# Reading a Binder Interface on the ATP Synthase Epsilon Chain

The surface covered here is a mixed one. Strands of the target present a greasy patch, nearby loops add small and acidic residues, and a helix to one side carries several more acids. The target is the epsilon chain of ATP synthase, a small subunit of the enzyme's rotating central stalk. The binder is an 81-residue minibinder that lays two helices across this surface.

Every structure and every outcome below was computed by a model that scores predicted interfaces; nothing was measured in a laboratory.

Target sequence: MADDSAKHLEVALVAAERTVWQGQAKIVIARTTDGDVGILPGHAPLLGLLQGGTVQVRTVDDEYFVAAAPDGFISVANDRVSILAENAEMGHDIDLEEAKRALEQAQATGTDSEDEQEQVRVAEARVRAAEKAS

Starting binder sequence: LEELEREIDQLKRRMRELRGEFRAIKRAKQAVIDEMGGTALADIIVGEKDRIKMGIHDEYKSVMADYRAKRIRLKALRAAQ

Predicted structure:
């Protein structure tokens, strides 16, 4: 039930080349390195690193979406949620089978360097987001 | 074109470093809470570490904005060739 005194979150999901999504939400659900968090209007200030690389959003129109946001920051203050992730992408834009193949390829390349480890995390986040969006 | 590519690589490395610094400060904050939690001194130290975390995030926003601008420029230069 929407309360007239109820507020909404102003959300921006920002990637390196574009703003992936910007809009108003009732809740943002994310996993941080400190644990899972559900962010509602009135939430206390929060600054964290995303773990697992996905974010789920319920919009003010009661639509749900999931996005990949590997290695991202999440910042919450004054009913504003900012997610900054170089490789952020909407789950519905990701082809699940292509994402699975990319993950296998990244894992086969190895994880000796930070670049290789990042490729695996990005690919994992894309698979998770695509699975949740399908 | 090569110089722009080097600048982009440097900015990507800086973003990686800032994430690492954030994690390190978070660990240091937790150690203070575990060892000295509930004291006025611990509160002061935790507050200082929280300020450092905010500064790291502010720098990360600035670096990512610069990185984004340079990535857009690189894409435009490659398309013009």
């Amino acid at each position: 039930m929407a309360d007239d005194s109820a507020k909404h979150l102003e959300v921006a999901l920002v990637a390196a080349e574009r703003t992936v999504w910007q809009g108003q939400a009732k809740i943002v659900i994310a996993r941080t390195t400190d644990g899972d968090v559900g962010i509602l209007p009135g939430h206390a200030p929060l600054l964290g690193l995303l773990q697992g690389g996905t974010v789920q959003v319920r919009t003010v129109d009661d639509e749900y979406f999931v996005a990949a946001a590997p290695d991202g920051f999440i910042s919450v203050a004054n009913d504003r949620v900012s997610i900054l992730a170089e490789n952020a992408e909407m789950g519905h834009d990701i082809d699940l089978e292509e994402a699975k193949r990319a993950l296998e390829q990244a894992q086969a390349t190895g994880t000796d360097s930070e670049d290789e480890q990042e490729q695996v995390r990005v690919a994992e986040a894309r698979v998770r987001a695509a699975e949740k969006a399908s | 074109l090569e110089e722009l590519e080097r600048e982009i690589d440097q900015l990507k490395r800086r973003m990686r470093e800032l994430r690492g610094e954030f994690r390190a400060i978070k660990r240091a904050k937790q150690a203070v809470i575990d060892e000295m939690g509930g004291t006025a001194l611990a509160d002061i130290i935790v507050g200082e570490k929280d300020r450092i975390k905010m500064g790291i995030h502010d720098e990360y926003k600035s670096v990512m904005a610069d990185y984004r601008a340079k990535r857009i420029r690189l894409k435009a230069l490659r398309a013009a060739q």

In the starting model, binder F22 on helix 1 sat against the target's L47, G48, L49 and F73. Binder H57, Y60 and M64 on helix 2 extended this contact towards L84, V14 and A15. Around that core, binder K12, R16, K26 and R71 paired with target acids, among them D34, E86, D115 and E118. Each round changed one or two binder residues in the parent sequence, meaning the best design so far.

## Round 1: F22I

The swap F22I gave a far poorer predicted binder, so the parent sequence stayed as it was. F22, on helix 1, had packed against the target's L47, G48, L49 and F73. The model could not place the I22 variant reliably, so its new contacts cannot be read. Isoleucine is smaller and has no aromatic ring, and it probably filled this greasy patch less well.

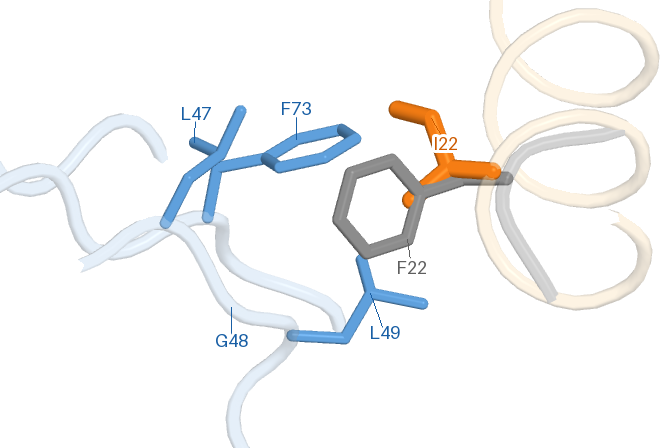
Close-up of F22I, laid onto the earlier design's pose, with the old side chain gray, the new one orange, and target residues L47, G48, L49 and F73 blue. Throughout, dashed lines are the polar contacts of just the one model drawn; a bond that most other predictions lack is treated as absent in the text.

## Round 2: H57Y

On helix 2, H57Y was computed to be favorable, and Y57 entered the parent sequence. H57 had touched the target's L47 and F73; Y57 kept both and added S75. Nearby, binder R19 now reached F73 and binder M54 reached L47. The larger aromatic side chain likely covered more of the strand surface than histidine did.

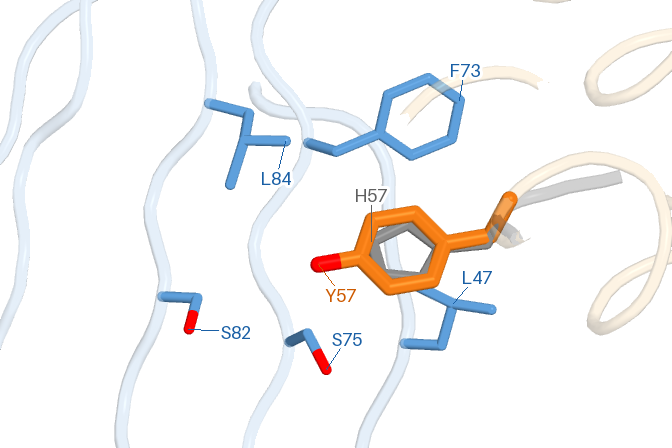
Close-up of H57Y beside target residues L47, F73, S75, S82 and L84.

## Round 3: M64R and R71Q

Together, M64R and R71Q scored far below the parent sequence and were dropped. M64 had packed on the target's V14, A15 and L84. R64 kept L84 and hydrogen-bonded to the backbone of A15, but lost the rest. Q71 gave up R71's packing and salt bridge with target E17, and binder K12 lost its salt bridge with E86. Placing a charge in a greasy contact and removing one opposite an acid could both have hurt, and the pair does not show which mattered more.

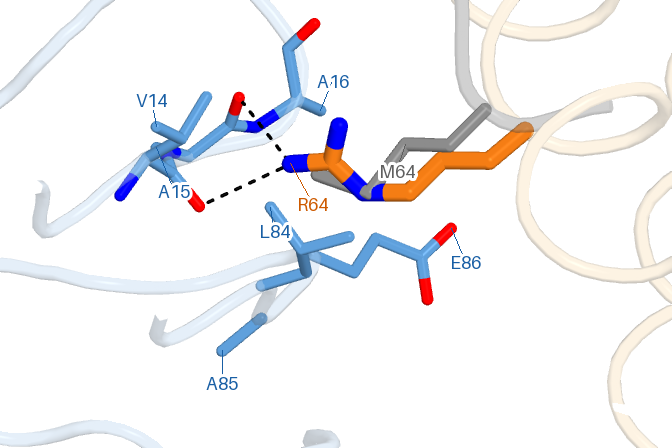
Close-up of M64R beside target residues V14, A15, A16, L84, A85 and E86.

## Round 4: Y57L

Y57L was predicted to be strongly deleterious, and Y57 stayed. L57 still packed on the target's L47 and F73 but lost S75, while binder M54 and M64 let go of L47 and A15. Leucine is greasy too, so greasiness alone was apparently not enough; the size and aromaticity of tyrosine seem to have counted.

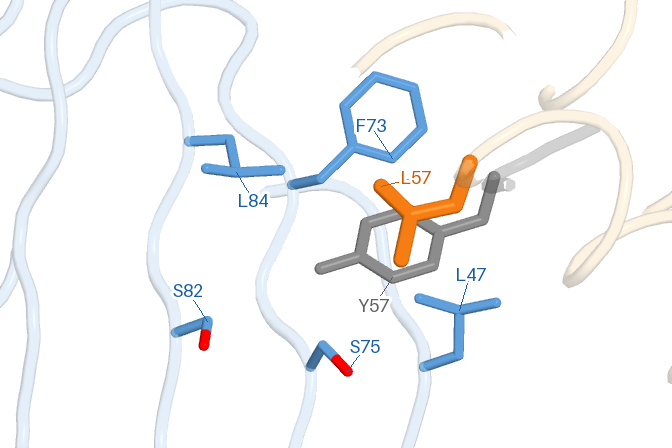
Close-up of Y57L beside target residues L47, F73, S75, S82 and L84.

## Round 5: R16D and R23D

The double swap R16D and R23D was predicted to be neutral, and the parent sequence was unchanged. This is surprising on charge grounds. R16 had formed salt bridges with the target's D115 and E118, whereas D16 set a like charge beside them. D23 still packed on L49, as R23 had. Elsewhere, binder K12 packed on E86 and binder R71 gained a salt bridge with it, though R68 lost E17. Those gains may have offset the repulsion, but the contacts do not settle it.

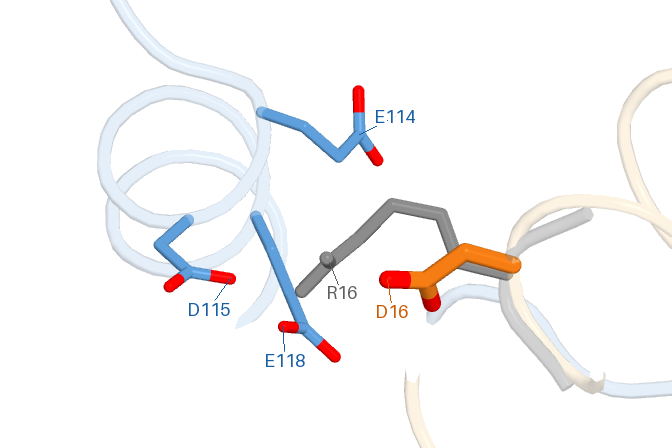
Close-up of R16D beside target residues E114, D115 and E118.

## Round 6: K53V and K75Y

With K53V and K75Y, both on helix 2, the design became a better predicted binder, and both swaps were carried forward. The direct contacts do not explain why. Residue 53 only grazed the target's L47 before and after, and Y75 lost the salt bridge K75 had made with E17. On helix 1, binder R19 gained packing on L49, and K26 gained a hydrogen bond to the backbone of L47. Neither swap can be credited on its own.

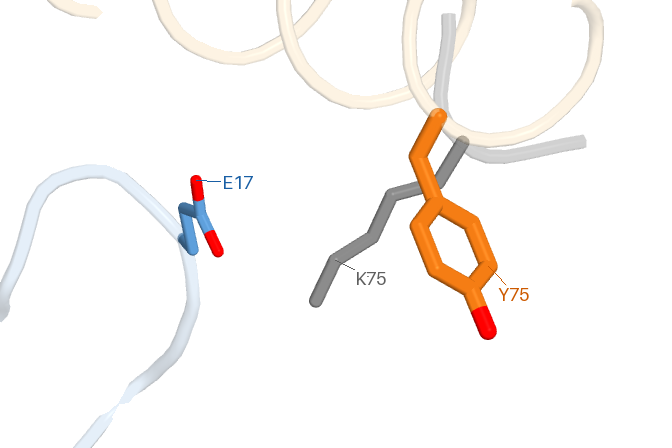
Close-up of K75Y beside target residue E17.

## Round 7: K26R and Y67N

K26R and Y67N together were computed to be highly unfavorable, so neither was kept. R26 held everything K26 had: the salt bridge with the target's D34 and the hydrogen bond to the backbone of L47. Y67 had packed on A16 and E86 and hydrogen-bonded to E86, while N67 only brushed A16. Binder K12 also lost its salt bridge with E86. The contacts point towards the loss of the aromatic ring at 67, although the swaps were not tested apart.

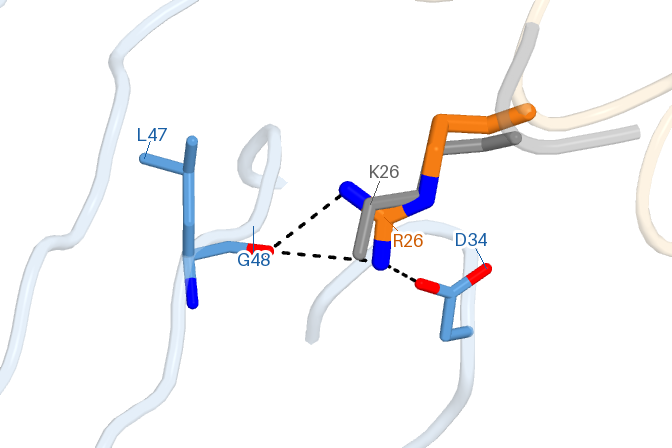
Close-up of K26R beside target residues D34, L47 and G48.

## Round 8: R19K and K26D

This helix 1 pair, R19K and K26D, scored far below the parent sequence, which was retained. R19 had packed on the target's L49, D71 and F73 and paired with D71, despite sitting near the like-charged R121. K19 kept only the packing on F73, though it formed salt bridges with E86 and E118. D26 replaced a salt bridge to D34 with two acids side by side, and that repulsion is a plausible part of the loss. The share due to R19K is unknown.

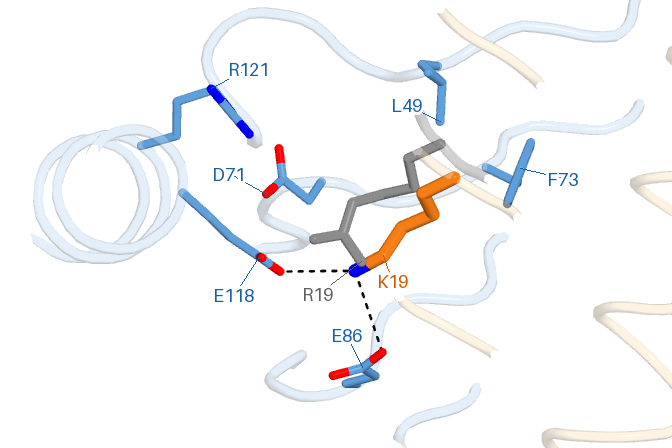
Close-up of R19K beside target residues L49, D71, F73, E86, E118 and R121.

## Round 9: R68F

R68F made next to no difference to predicted binding and was not adopted. R68 had packed on the target's loop residues A16, E17 and R18; F68 kept only A16. Binder M64 lost A15, Y67 lost A16, and R71 lost its salt bridge with E17, against one gain, M15 on E86. So many lost contacts would suggest a penalty, and the contacts do not explain why none appeared.

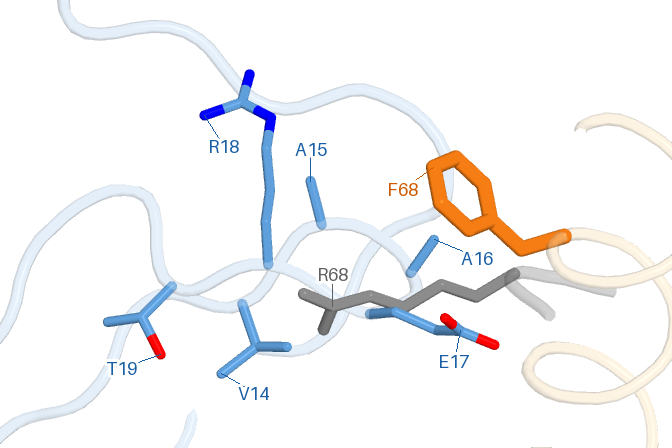
Close-up of R68F beside target residues V14, A15, A16, E17, R18 and T19.

## Round 10: M15R

M15R, on helix 1, was predicted to be strongly deleterious, and M15 remained. M15 had made only marginal contact with the target's E86, while R15 packed on it and formed a salt bridge. Yet binder K12 lost its salt bridges with both E86 and E118, and M64 lost A15. The new positive charge probably competed with K12 for the same acid, so a local gain came at its neighbors' expense.

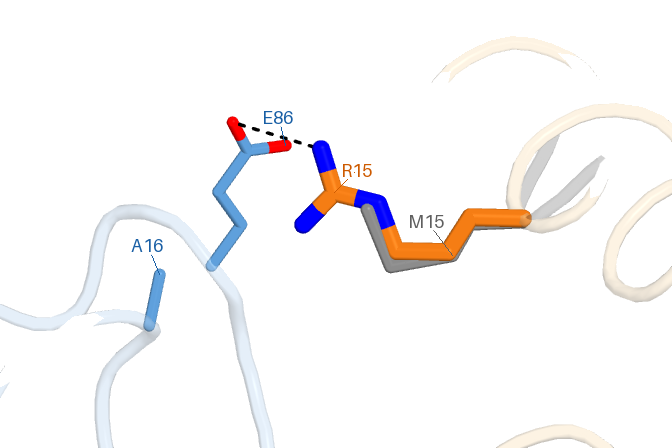
Close-up of M15R beside target residues A16 and E86.

## Round 11: M64F and Y75K

M64F and Y75K, both on helix 2, together scored above the parent sequence, and both were carried forward. F64 packed on the target's V14, A15, L84, A85 and E86, giving up only M64's contact with A16. K75 restored the salt bridge with E17. Binder Y57 also reached L84, and R68 gained V14 and a hydrogen bond to the backbone of A15, while R19 lost its salt bridge with D71. The bulkier aromatic at 64 likely helped fill the greasy contact, but the pair leaves its share open.

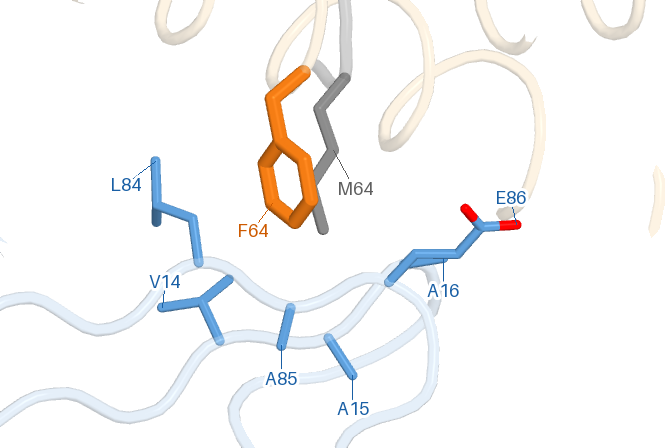
Close-up of M64F beside target residues V14, A15, A16, L84, A85 and E86.

## Round 12: K75M

K75M was predicted to be neutral, so K75 stayed. The lysine's salt bridge with the target's E17 gave way to simple packing of M75 on the same residue. That charge pair therefore seems to have contributed little.

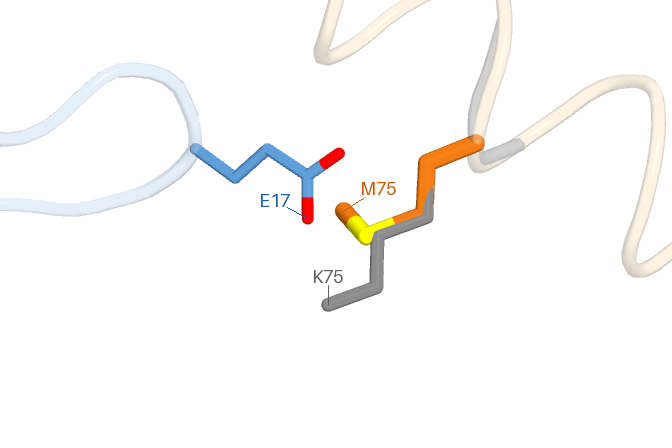
Close-up of K75M beside target residue E17.

## Round 13: Y67P and I72N

Combining Y67P with I72N produced a far poorer predicted binder, and the parent sequence was kept. Y67 had packed on the target's A16 and E86 and hydrogen-bonded to E86; I72 had packed on E17. The model gave no dependable placement for the variant, so its contacts cannot be compared. Proline fits poorly within a helix and asparagine is polar, so either swap may have contributed.

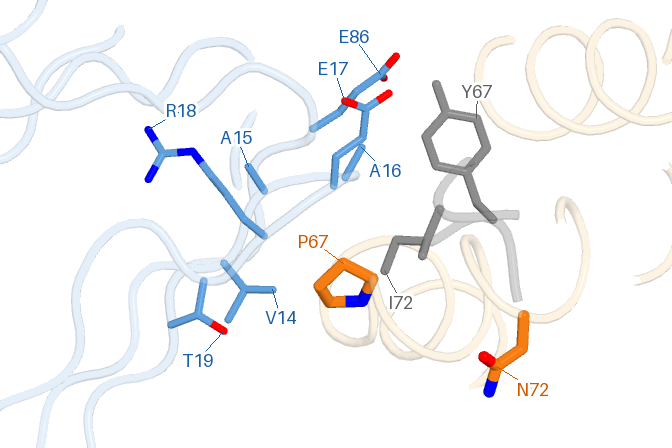
Close-up of Y67P and I72N, laid onto the earlier design's pose, beside target residues V14, A15, A16, E17, R18, T19 and E86.

## Round 14: R23K and F64Q

R23K and F64Q were jointly computed to be very unfavorable and were discarded. K23 packed on the target's L49 just as R23 had. Q64 kept L84 but lost V14, A15, A85 and E86, and binder Y57 and Y60 also came away from L84. A smaller, polar side chain in a greasy contact is the likelier culprit, though the swaps were not separated.

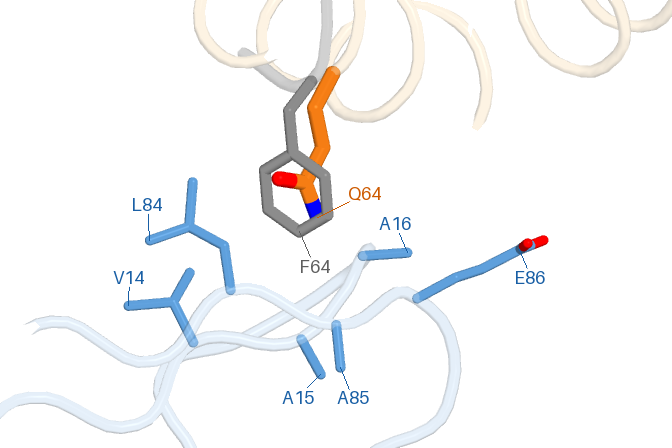
Close-up of F64Q beside target residues V14, A15, A16, L84, A85 and E86.

## Round 15: Y57F and K75R

The pair Y57F and K75R scored level with the parent sequence and was not adopted. F57 kept all four of Y57's target contacts: L47, F73, S75 and L84. R75 held the salt bridge with E17 and added packing on it, and binder R19 regained its salt bridge with D71. The ring of residue 57 seems to matter more than its hydroxyl.

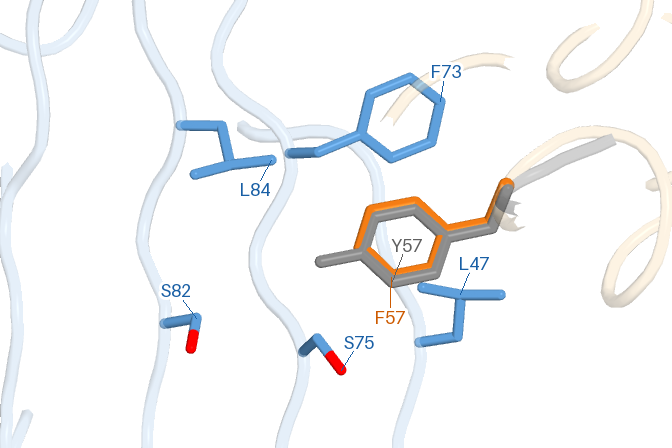
Close-up of Y57F beside target residues L47, F73, S75, S82 and L84.

## Round 16: Y57F and Y60Q

Y57F returned alongside Y60Q, and this pair was a far poorer predicted binder, so both tyrosines stayed. Q60 kept the target's F73 but lost L84. F57 also lost L84, while touching I74. On helix 1, binder F22 lost L47, and K26 lost its hydrogen bond to that residue's backbone. Since Y57F had been part of a neutral pair, suspicion falls on the polar glutamine at 60, without proof.

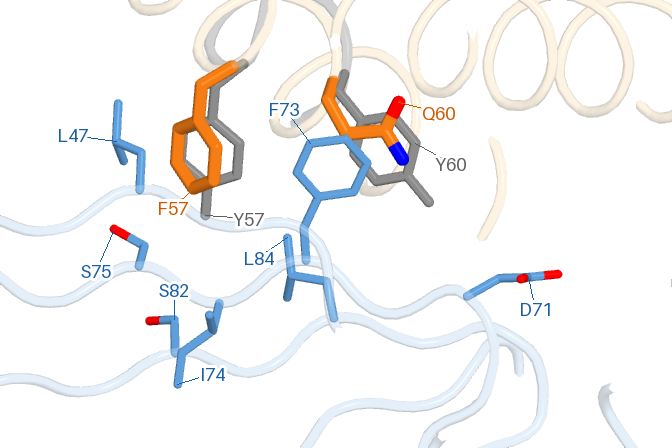
Close-up of Y57F and Y60Q beside target residues L47, D71, F73, I74, S75, S82 and L84.

## Round 17: Y67F

Y67F was computed to be neutral, and the parent sequence kept its tyrosine. F67 packed on the target's A16 and E86 as before and lost only the hydrogen bond to E86. The aromatic ring thus appears to do most of the work here.

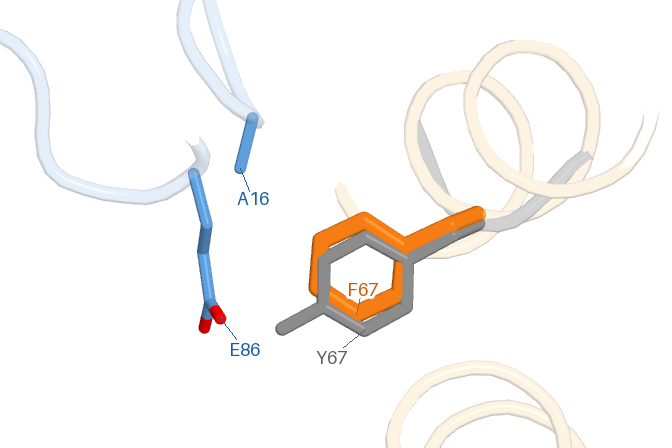
Close-up of Y67F beside target residues A16 and E86.

## Round 18: R16Q and V53I

R16Q with V53I brought no real change in predicted binding, and neither was taken up. Q16 still packed on the target's E114 and swapped salt bridges with D115 and E118 for hydrogen bonds. I53 grazed L47 just as V53 had. Binder R13 and R19 gained salt bridges with D115 and E118, which may have made up for the lost charge at 16.

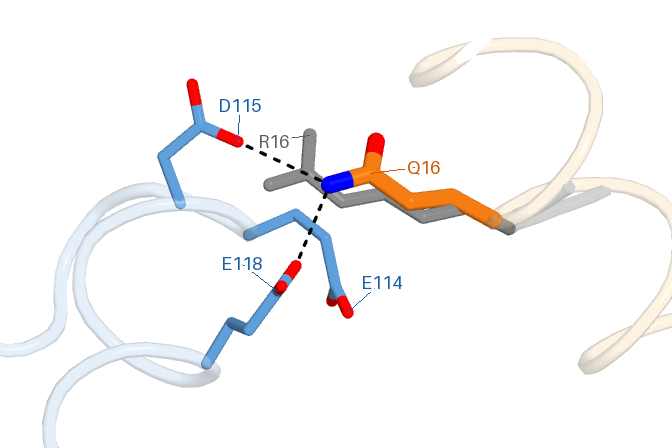
Close-up of R16Q beside target residues E114, D115 and E118.

## What this target wants from a binder

The best design overall was the parent sequence set in round 11. It differs from the start by K53V, H57Y and M64F, with K75 back to its original lysine, and it is predicted to bind far better than the start.

Final binder sequence: LEELEREIDQLKRRMRELRGEFRAIKRAKQAVIDEMGGTALADIIVGEKDRIVMGIYDEYKSVFADYRAKRIRLKALRAAQ

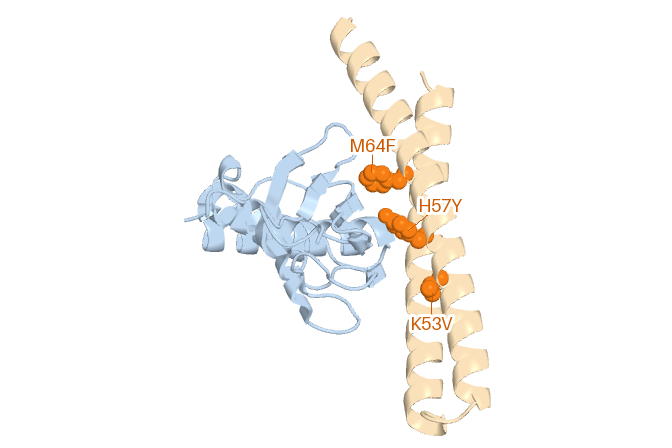
The whole final complex, with the target pale blue, the binder pale orange, and the side chains that differ from the start shown as orange spheres.

The predictions favor an aromatic core against the target's strands. Phenylalanine at 22 suits L47, G48, L49 and F73, and isoleucine was a poor substitute. Position 57 calls for an aromatic ring: tyrosine improved on histidine, leucine failed, and phenylalanine looked acceptable in one pair. Position 64 favors a large greasy side chain facing V14, A15 and L84; arginine and glutamine there both appeared in losing pairs. Tyrosine at 60 looks worth keeping, on the evidence of one pair. At 67, tyrosine and phenylalanine were equivalent, while asparagine and proline appeared only in losing pairs.

Charge matters more selectively. Lysine at 26 suits D34, and aspartate there is best avoided, though it was tested only alongside R19K. R71 faces E17 and E86 and is sensibly kept, with the same caution. An added positive charge at 15 is predicted to do harm, even though it pairs with E86. Positions 16, 53, 68 and 75 tolerated varied side chains, so they are predicted to offer freedom rather than large gains.